# A nanobody interface on a Bacteroidota membrane protein

A methionine on one of the target's helices lay at the centre of the binding site, with a glutamate and a stretch of accessible backbone a few residues beyond it. The target was a membrane protein from Bacteroidota, possibly just one domain of it, and the binder was a nanobody. All structures and changes in binding described here were predicted by computation, and none was observed experimentally.

Target sequence: MKTQDPIKTIMTAQVYTVQEDGDLHEVIHMFKKHKIRHVPVLKGKQLVGMISRTDINRLSFGALFENQQGTDETVLEMLSINEVMTSKIKVAQATQSIHEVAHIFTTEKFHTLPVVEDGNLVGIVSTTDVILYFLGKP

Starting nanobody: DVQLVESGGGLVQPGGSLRLSCAASESTISKYAMAWYRQGPGEQRELVAVINSGGKTNYADSVKGRFTISRDNAKNMVYLLMSNLRPEDTAVYYCNRLLHGPWGQGTQVTVSS

Structure prediction before any mutation:
């Protein structure tokens, strides 16, 4: 196994995305339907942010939203993706080595990176993808 | 990231009022949902109030009718007007974009006789 291989060889290339002017119900649907934890946010083709299942869970956490059906709907209707997304996001270049990306994961607090090539989103890579690669699971 | 500084906390008697302020400095906050959180002694941080970019608000049940979140986009400010304060409102109060960190130092509110 060669850790100098490009990260694009282990990334997930089928990436489910949302547009920044979309609504948070779309993101919740994506999390449930595709069993994913992170969704890149686009403006047209441009990557402009990320939103996570943890972000959404914090909207419905605890006593603040205890009447979930009514309260969740009211809160979700008042919020849009661009209001709550993380917009200063770190990315990996598709040609970066697996070793370089693994190093980023060891020095940063996030566990998922969008992967870009020529300014376009081409995939997503996680610490799990890197771990599976080192365990010999391509 | 937006740099935010909370102020306006202090010691107040039960039934009293305080107005917290949140000043944003490096970036305009007008397009974001903004929120006040609080963390009491030994407790986890909790969402208290939220205001969207258009001014619509929502509140934790524990503070409904007593607290009012507002924003002044021209001044790049968010406020929390707290009325009829109770000892259980004692906490460090934090302002931020909804769901984002890092957290500032917050402003301490202590409700005690």
């Amino acid at each position: 196994m060669k850790t100098q291989d490009p990260i694009k060889t282990i990334m997930t290339a089928q990436v489910y995305t949302v547009q920044e002017d979309g609504d948070l119900h779309e993101v919740i649907h994506m999390f449930k339907k595709h069993k994913i934890r992170h969704v890149p946010v686009l403006k047209g083709k441009q990557l402009v942010g990320m939103i996570s299942r943890t972000d959404i869970n914090r909207l419905s956490f605890g006593a603040l939203f205890e009447n979930q059906q009514g309260t969740d709907e009211t809160v979700l209707e008042m919020l849009s993706i661009n209001e709550v997304m993380t917009s200063k996001i770190k990315v990996a270049q598709a040609t970066q080595s697996i070793h370089e990306v693994a190093h980023i994961f060891t020095t940063e607090k996030f566990h998922t990176l969008p992967v870009v090539e020529d300014g376009n989103l081409v995939g997503i890579v996680s610490t799990t993808d890197v771990i599976l690669y080192f365990l010999g699971k391509p | 990231d937006v740099q935010l500084v909370e102020s306006g906390g202090g010691l107040v008697q039960p039934g009293g009022s305080l107005r917290l302020s949140c000043a944003a400095s490096e970036s305009t906050i007008s397009k974001y949902a903004m929120a006040w959180y609080r963390q009491g002694p030994g407790e986890q941080r909790e969402l208290v109030a939220v205001i969207n970019s258009g001014g619509k608000t929502n509140y934790a049940d524990s503070v409904k009718g007593r607290f009012t979140i507002s924003r002044d986009n021209a001044k790049n400010m968010v406020y929390l007007l707290m009325s009829n304060l109770r000892p259980e409102d004692t906490a460090v109060y934090y302002c931020n974009r909804l769901l984002h960190g890092p957290w500032g130092q917050g402003t301490q509110v202590t409700v005690s006789s």

Residues are numbered sequentially along each chain, without an antibody numbering scheme. Every edit was made in the binder, and each variant was compared with the baseline, the best design up to that point.

At the outset, the binder's CDR2 loop surrounded target Met78 with Val50, Asn52 and Lys56, while its Ser53 hydrogen-bonded to target Glu83. In CDR3, Leu98 and Leu99 covered a patch around target Leu59, and Arg97 and His100 hydrogen-bonded to the target backbone.

## The loops around target Met78 and Glu83

The first variant, Asn52Trp, was far inferior by the score. Asn52 had both rested against target Met78 and hydrogen-bonded to its backbone, whereas with tryptophan no reliable binding pose emerged. The large indole probably could not fit where the small amide had served both purposes.

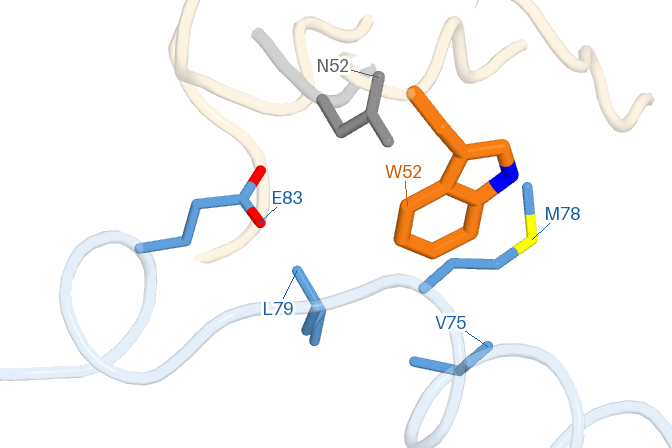
Asn52Trp near target Val75, Met78, Leu79 and Glu83, with the old side chain in gray, the new one in orange and target residues in blue. These views use one predicted model apiece and draw its polar contacts as dashes; the description keeps to bonds found in a majority of the models.

Lys31Pro combined with His100Phe left the score about level. Position 31, in CDR1, only grazed target Glu83 with either residue. His100 had hydrogen-bonded to the backbone of target Val84 and Met85 and leaned on Thr86, while phenylalanine made no lasting contact. The contacts did not explain why this loss cost so little.

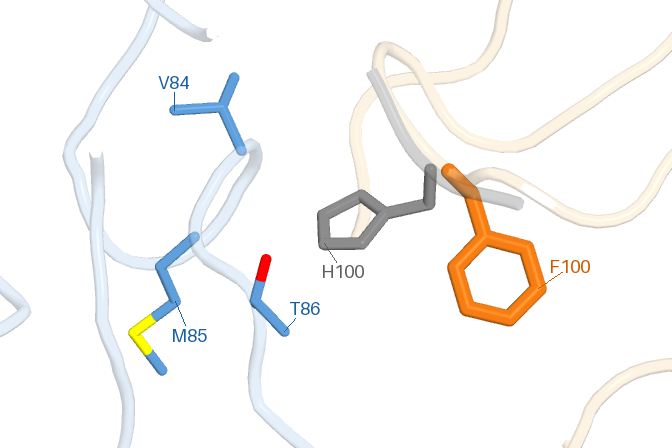
His100Phe beside target Val84, Met85 and Thr86.

Val50Thr produced a variant far inferior to the baseline. Val50 had lain against target Met78, and without it the binder could not be placed with confidence. Threonine is nearly the same size but exchanges a methyl for a hydroxyl, which suggested that this spot tolerated polarity poorly.

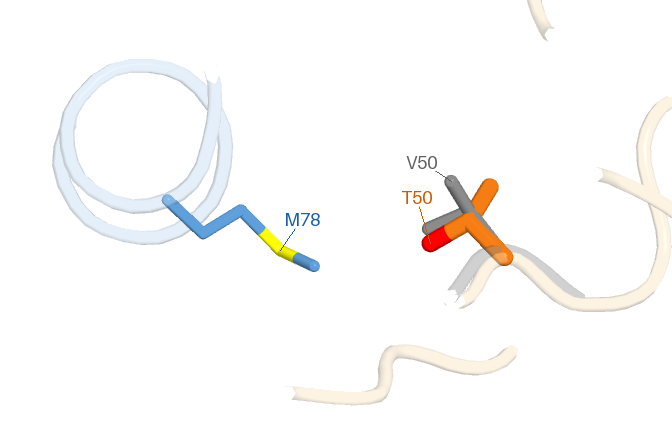
Val50Thr beside target Met78, with the variant laid onto the earlier design's pose.

Together, Ser53His and Thr57Ile scored much like the baseline. Ser53 had made two hydrogen bonds to target Glu83, but the binder now adopted a different pose, in which histidine merely brushed target Asp21 and Ser80. Position 57 remained at the fringe of target Met78. The similar score therefore described another arrangement and said little about histidine in the original one.

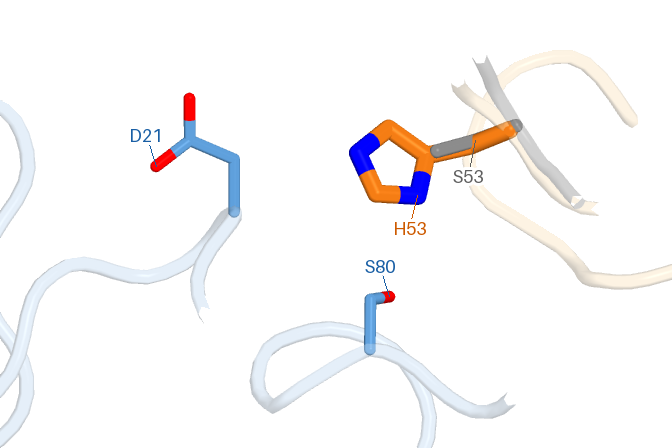
Ser53His near target Asp21 and Ser80, with the old binder laid onto the new pose.

The pair Tyr59Met and Leu98Lys was inferior by the score. Leu98 had nestled against target Leu59 and Leu79, whereas lysine hardly reached target Val84. The pose shifted, and the binder's Leu99 lost its contacts with target Asp55 and Arg58. At CDR2 position 59, methionine added only a faint touch on target Phe61. A charge on a hydrophobic patch was the likelier cause, although the edits were not separated.

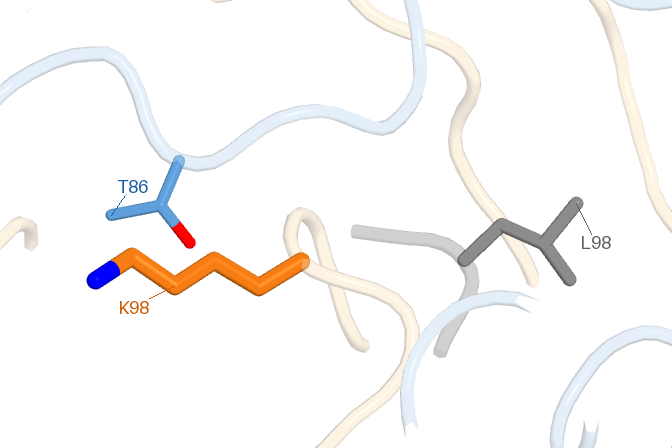
Leu98Lys near target Thr86, with the old binder laid onto the new pose.

## The flank of CDR2 and the tip of CDR3

Met34Ile with Tyr59Ala was superior by the score, and both edits entered the baseline. Position 34, in CDR1, had no persistent target contact before or after, and Ala59 only skimmed target Phe61. The differences lay elsewhere: the binder's Ala33, Tyr37 and Gln44 gained packing on target Glu83, Leu64 and Ala63, respectively, while its Asn58, Leu98 and Leu99 each lost a contact. The gain was presumably indirect and could not be assigned to either edit.

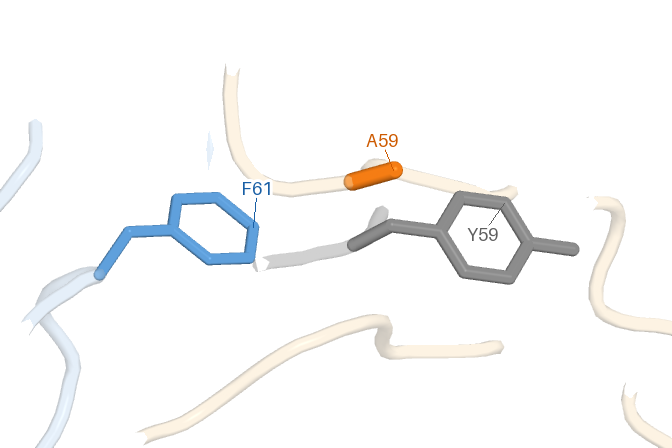
Tyr59Ala beside target Phe61.

Asn58Arg, in CDR2, made no appreciable difference to the score. Asparagine had touched target Phe61 and hydrogen-bonded to Thr74. Arginine lay along target Phe61, Thr74 and Val75 and formed a salt bridge with Asp72. However, the binder's Glu46 and Leu47 lost their contacts with target Gly62, and its Leu98 left target Leu79, which may have cancelled the benefit. The edit was not retained.

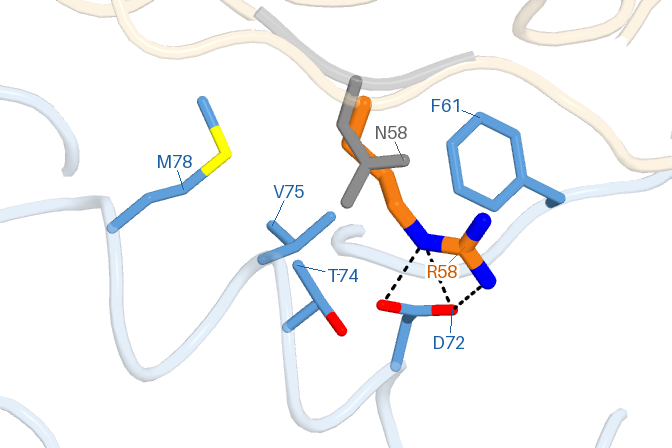
Asn58Arg among target Phe61, Asp72, Thr74, Val75 and Met78.

A variant carrying Ile51Leu and Leu99Phe was neither superior nor inferior. Position 51 gave up a marginal contact with target Met78. Leu99 had rested on target Arg58 and Leu64, and phenylalanine kept only the first of these, so the larger ring bought no additional contact.

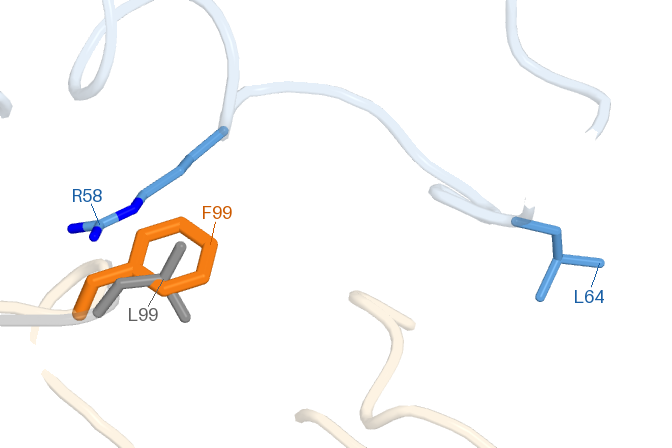
Leu99Phe near target Arg58 and Leu64.

Leu99Gly proved superior by the score and was carried forward. Glycine gave up leucine's packing on target Arg58 and Leu64, retaining just a slight touch on the arginine. The binder's Arg97 gained a hydrogen bond to the backbone of target Glu83, and its Asn58 regained target Val75, although Leu98 and His100 each lost a packing contact. A smaller, more flexible residue may have allowed CDR3 to settle more favorably.

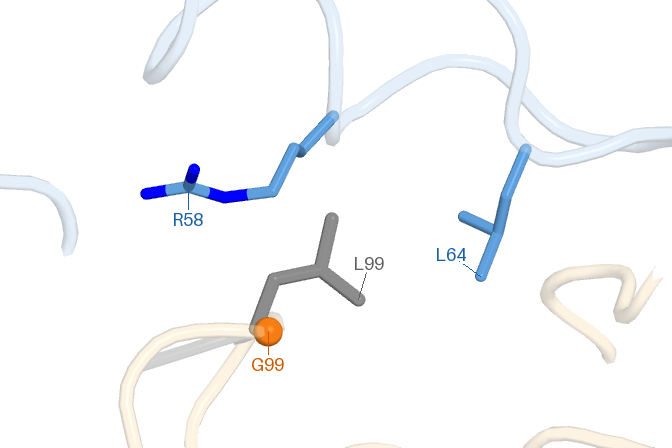
Leu99Gly near target Arg58 and Leu64.

## Contacts along target Glu83 to Thr86

With Ser53Gly, the score was essentially unchanged. The serine side chain's hydrogen bond to target Glu83 disappeared, but the bond from the binder's backbone survived, and its Leu98 picked up target Leu59. The hydroxyl thus appeared dispensable.

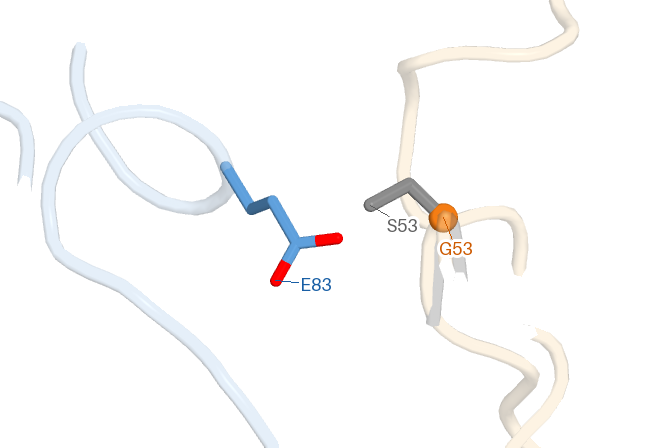
Ser53Gly beside target Glu83.

Gly99Leu and His100Trp together were far inferior by the score. The restored leucine met target Leu59 and Val75, but tryptophan held no stable contact. Histidine, by contrast, had hydrogen-bonded to target Arg58 and the backbone of Val84 and Met85, and had packed on Thr86. The pose moved, and despite some new contacts elsewhere, the binder's Asn52 lost its bond to target Met78. This variant alone could not apportion the damage.

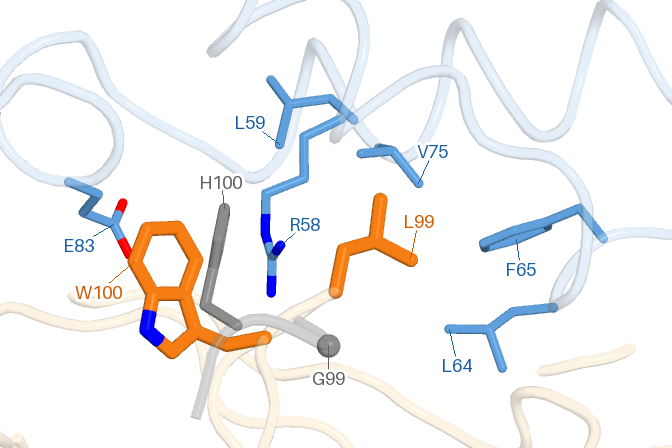
Gly99Leu and His100Trp with target Arg58, Leu59, Leu64, Phe65, Val75 and Glu83, the old binder laid onto the new pose.

Lys31Gly paired with Ala59Tyr matched the baseline closely. Gly31 came just within reach of target Glu83, and tyrosine added a glancing contact with target Thr71 to the one with Phe61. That tyrosine could return without evident cost cautioned against crediting the earlier gain to alanine alone.

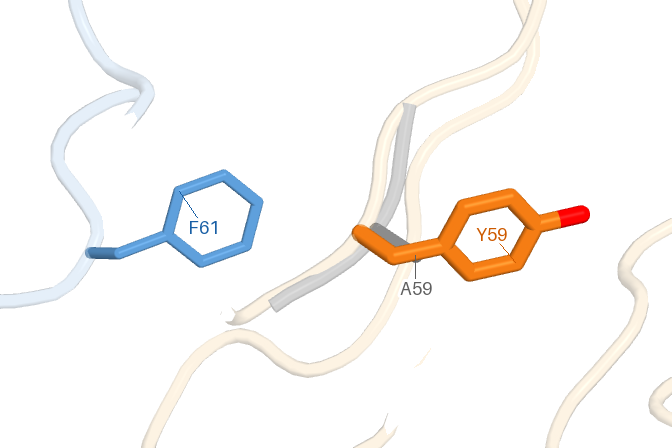
Ala59Tyr beside target Phe61.

His100Trp on its own gave a far inferior score. Tryptophan still leaned on target Thr86 but made none of histidine's hydrogen bonds, and this single edit sufficed for a large loss in predicted binding. Since phenylalanine had been tolerated in an earlier double variant, the missing bonds were probably not the whole explanation, and the bulk of the indole may have contributed.

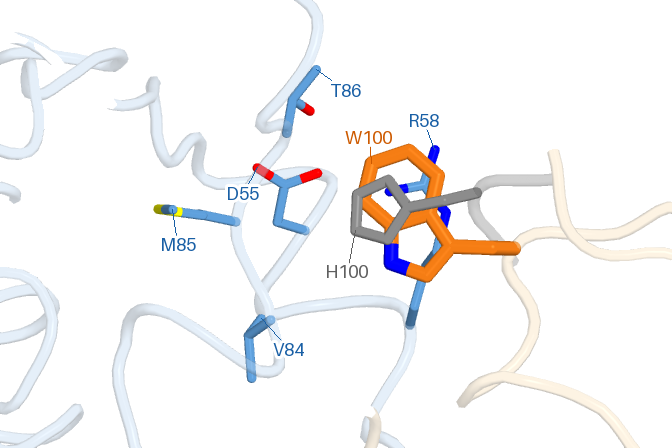
His100Trp among target Asp55, Arg58, Val84, Met85 and Thr86.

The score also judged Val50Phe with His100Thr inferior. Phenylalanine extended valine's contact with target Met78 to Phe61, Val75 and Leu79. Its neighbors were disturbed, however: the binder's Asn52 no longer packed on Met78, and its Asn58 traded target Thr74 and Val75 for that methionine. Threonine lost histidine's hydrogen bonds and only grazed target Asp55, Arg58 and Val84. Crowding in CDR2, the loss in CDR3, or both could have been responsible.

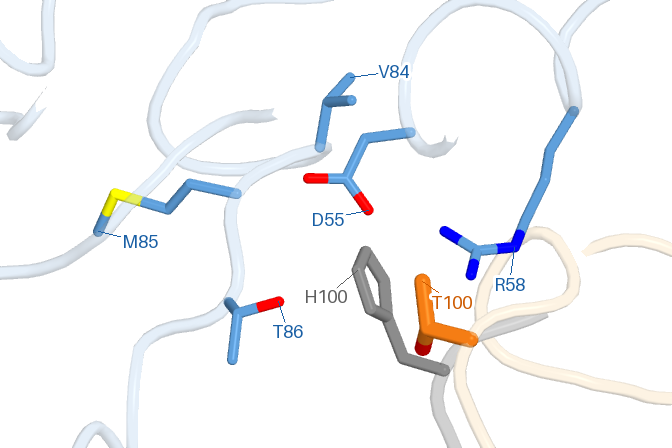
His100Thr near target Asp55, Arg58, Val84, Met85 and Thr86.

## CDR2 against target Asp72 to Met78

Asn58Arg, made in the baseline that now contained Gly99, was superior by the score and was adopted. Asparagine's hydrogen bond to target Thr74 gave way to a salt bridge with Asp72, and the long side chain lay across target Phe61, Asp72, Thr74 and Val75. This time no losses appeared elsewhere, and the binder's Val50 and Leu98 gained target Leu79 and Leu59, respectively. The value of the arginine apparently depended on the residue at position 99, the only difference between the two backgrounds.

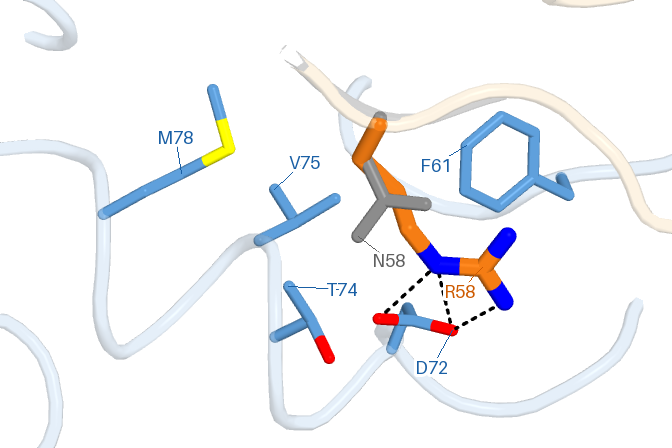
Asn58Arg with target Phe61, Asp72, Thr74, Val75 and Met78.

The Arg58Phe variant was inferior to this baseline. The ring still covered target Phe61, Thr74 and Val75 and also reached Thr71, but the salt bridge was gone, and the binder's Val50 lost target Leu79. Hydrophobic coverage alone seemed unable to replace the pairing with target Asp72.

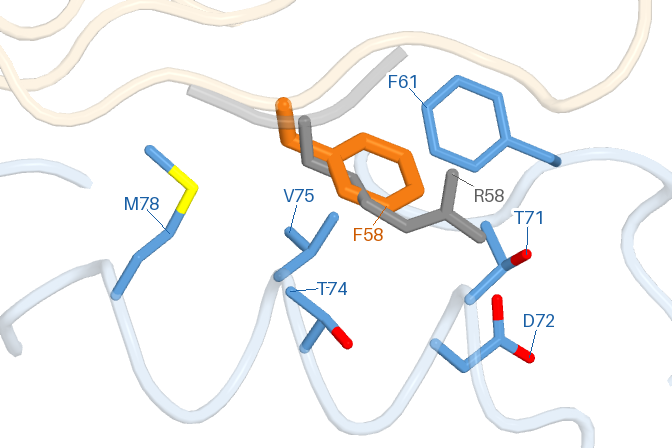
Arg58Phe among target Phe61, Thr71, Asp72, Thr74, Val75 and Met78.

Ala59Leu had little effect on the score. Leucine made no more than the same light contact with target Phe61, consistent with a position at the margin of the interface.

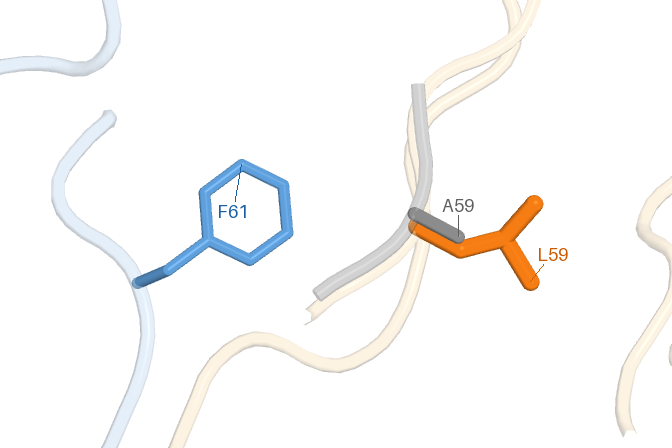
Ala59Leu beside target Phe61.

Lys56Arg with Ala59Arg also scored on a par with the baseline. Lys56 had scarcely met target Met78, whereas Arg56 packed against it and formed a salt bridge with target Glu77. Arg59 stayed at the edge of target Phe61. The added contacts brought no net gain, perhaps because an exposed ion pair must compete with water.

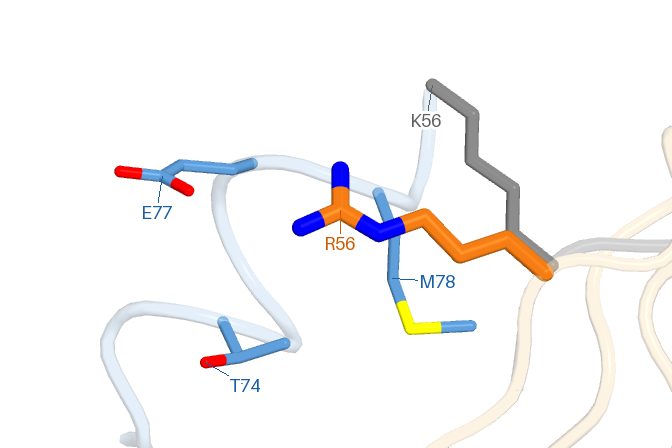
Lys56Arg near target Thr74, Glu77 and Met78.

## What the target asks of a binder

The best design carried Met34Ile, Asn58Arg, Tyr59Ala and Leu99Gly. It was far superior to the starting nanobody by the score, and its predicted interface was of moderate confidence.

Final nanobody: DVQLVESGGGLVQPGGSLRLSCAASESTISKYAIAWYRQGPGEQRELVAVINSGGKTRAADSVKGRFTISRDNAKNMVYLLMSNLRPEDTAVYYCNRLGHGPWGQGTQVTVSS

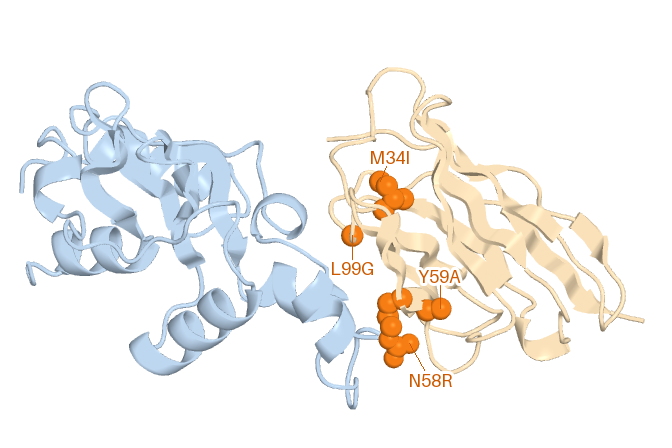
The final complex, with the target in pale blue, the binder in pale orange and the side chains that differ from the start as orange spheres.

The predictions favored compact residues against target Met78 and Leu79: a nonpolar valine at binder position 50 and a hydrogen-bonding asparagine at 52. Arginine at binder position 58 suited target Asp72 and the surface beside it, at least once position 99 was glycine. In CDR3, the preferred arrangement placed Leu98 on target Leu59 and Val84, with Arg97 and His100 bonding to the target backbone between Asn82 and Met85. Binder positions 31, 56 and 59 appeared permissive, and position 53 could reach target Glu83 through its backbone alone.

The predictions argued against threonine at binder position 50, tryptophan at 52 or 100, and phenylalanine in place of the arginine at 58. Less certainly, they also disfavored a charge at 98. On this surface, well-fitted side chains were favored over those that simply added bulk or contacts.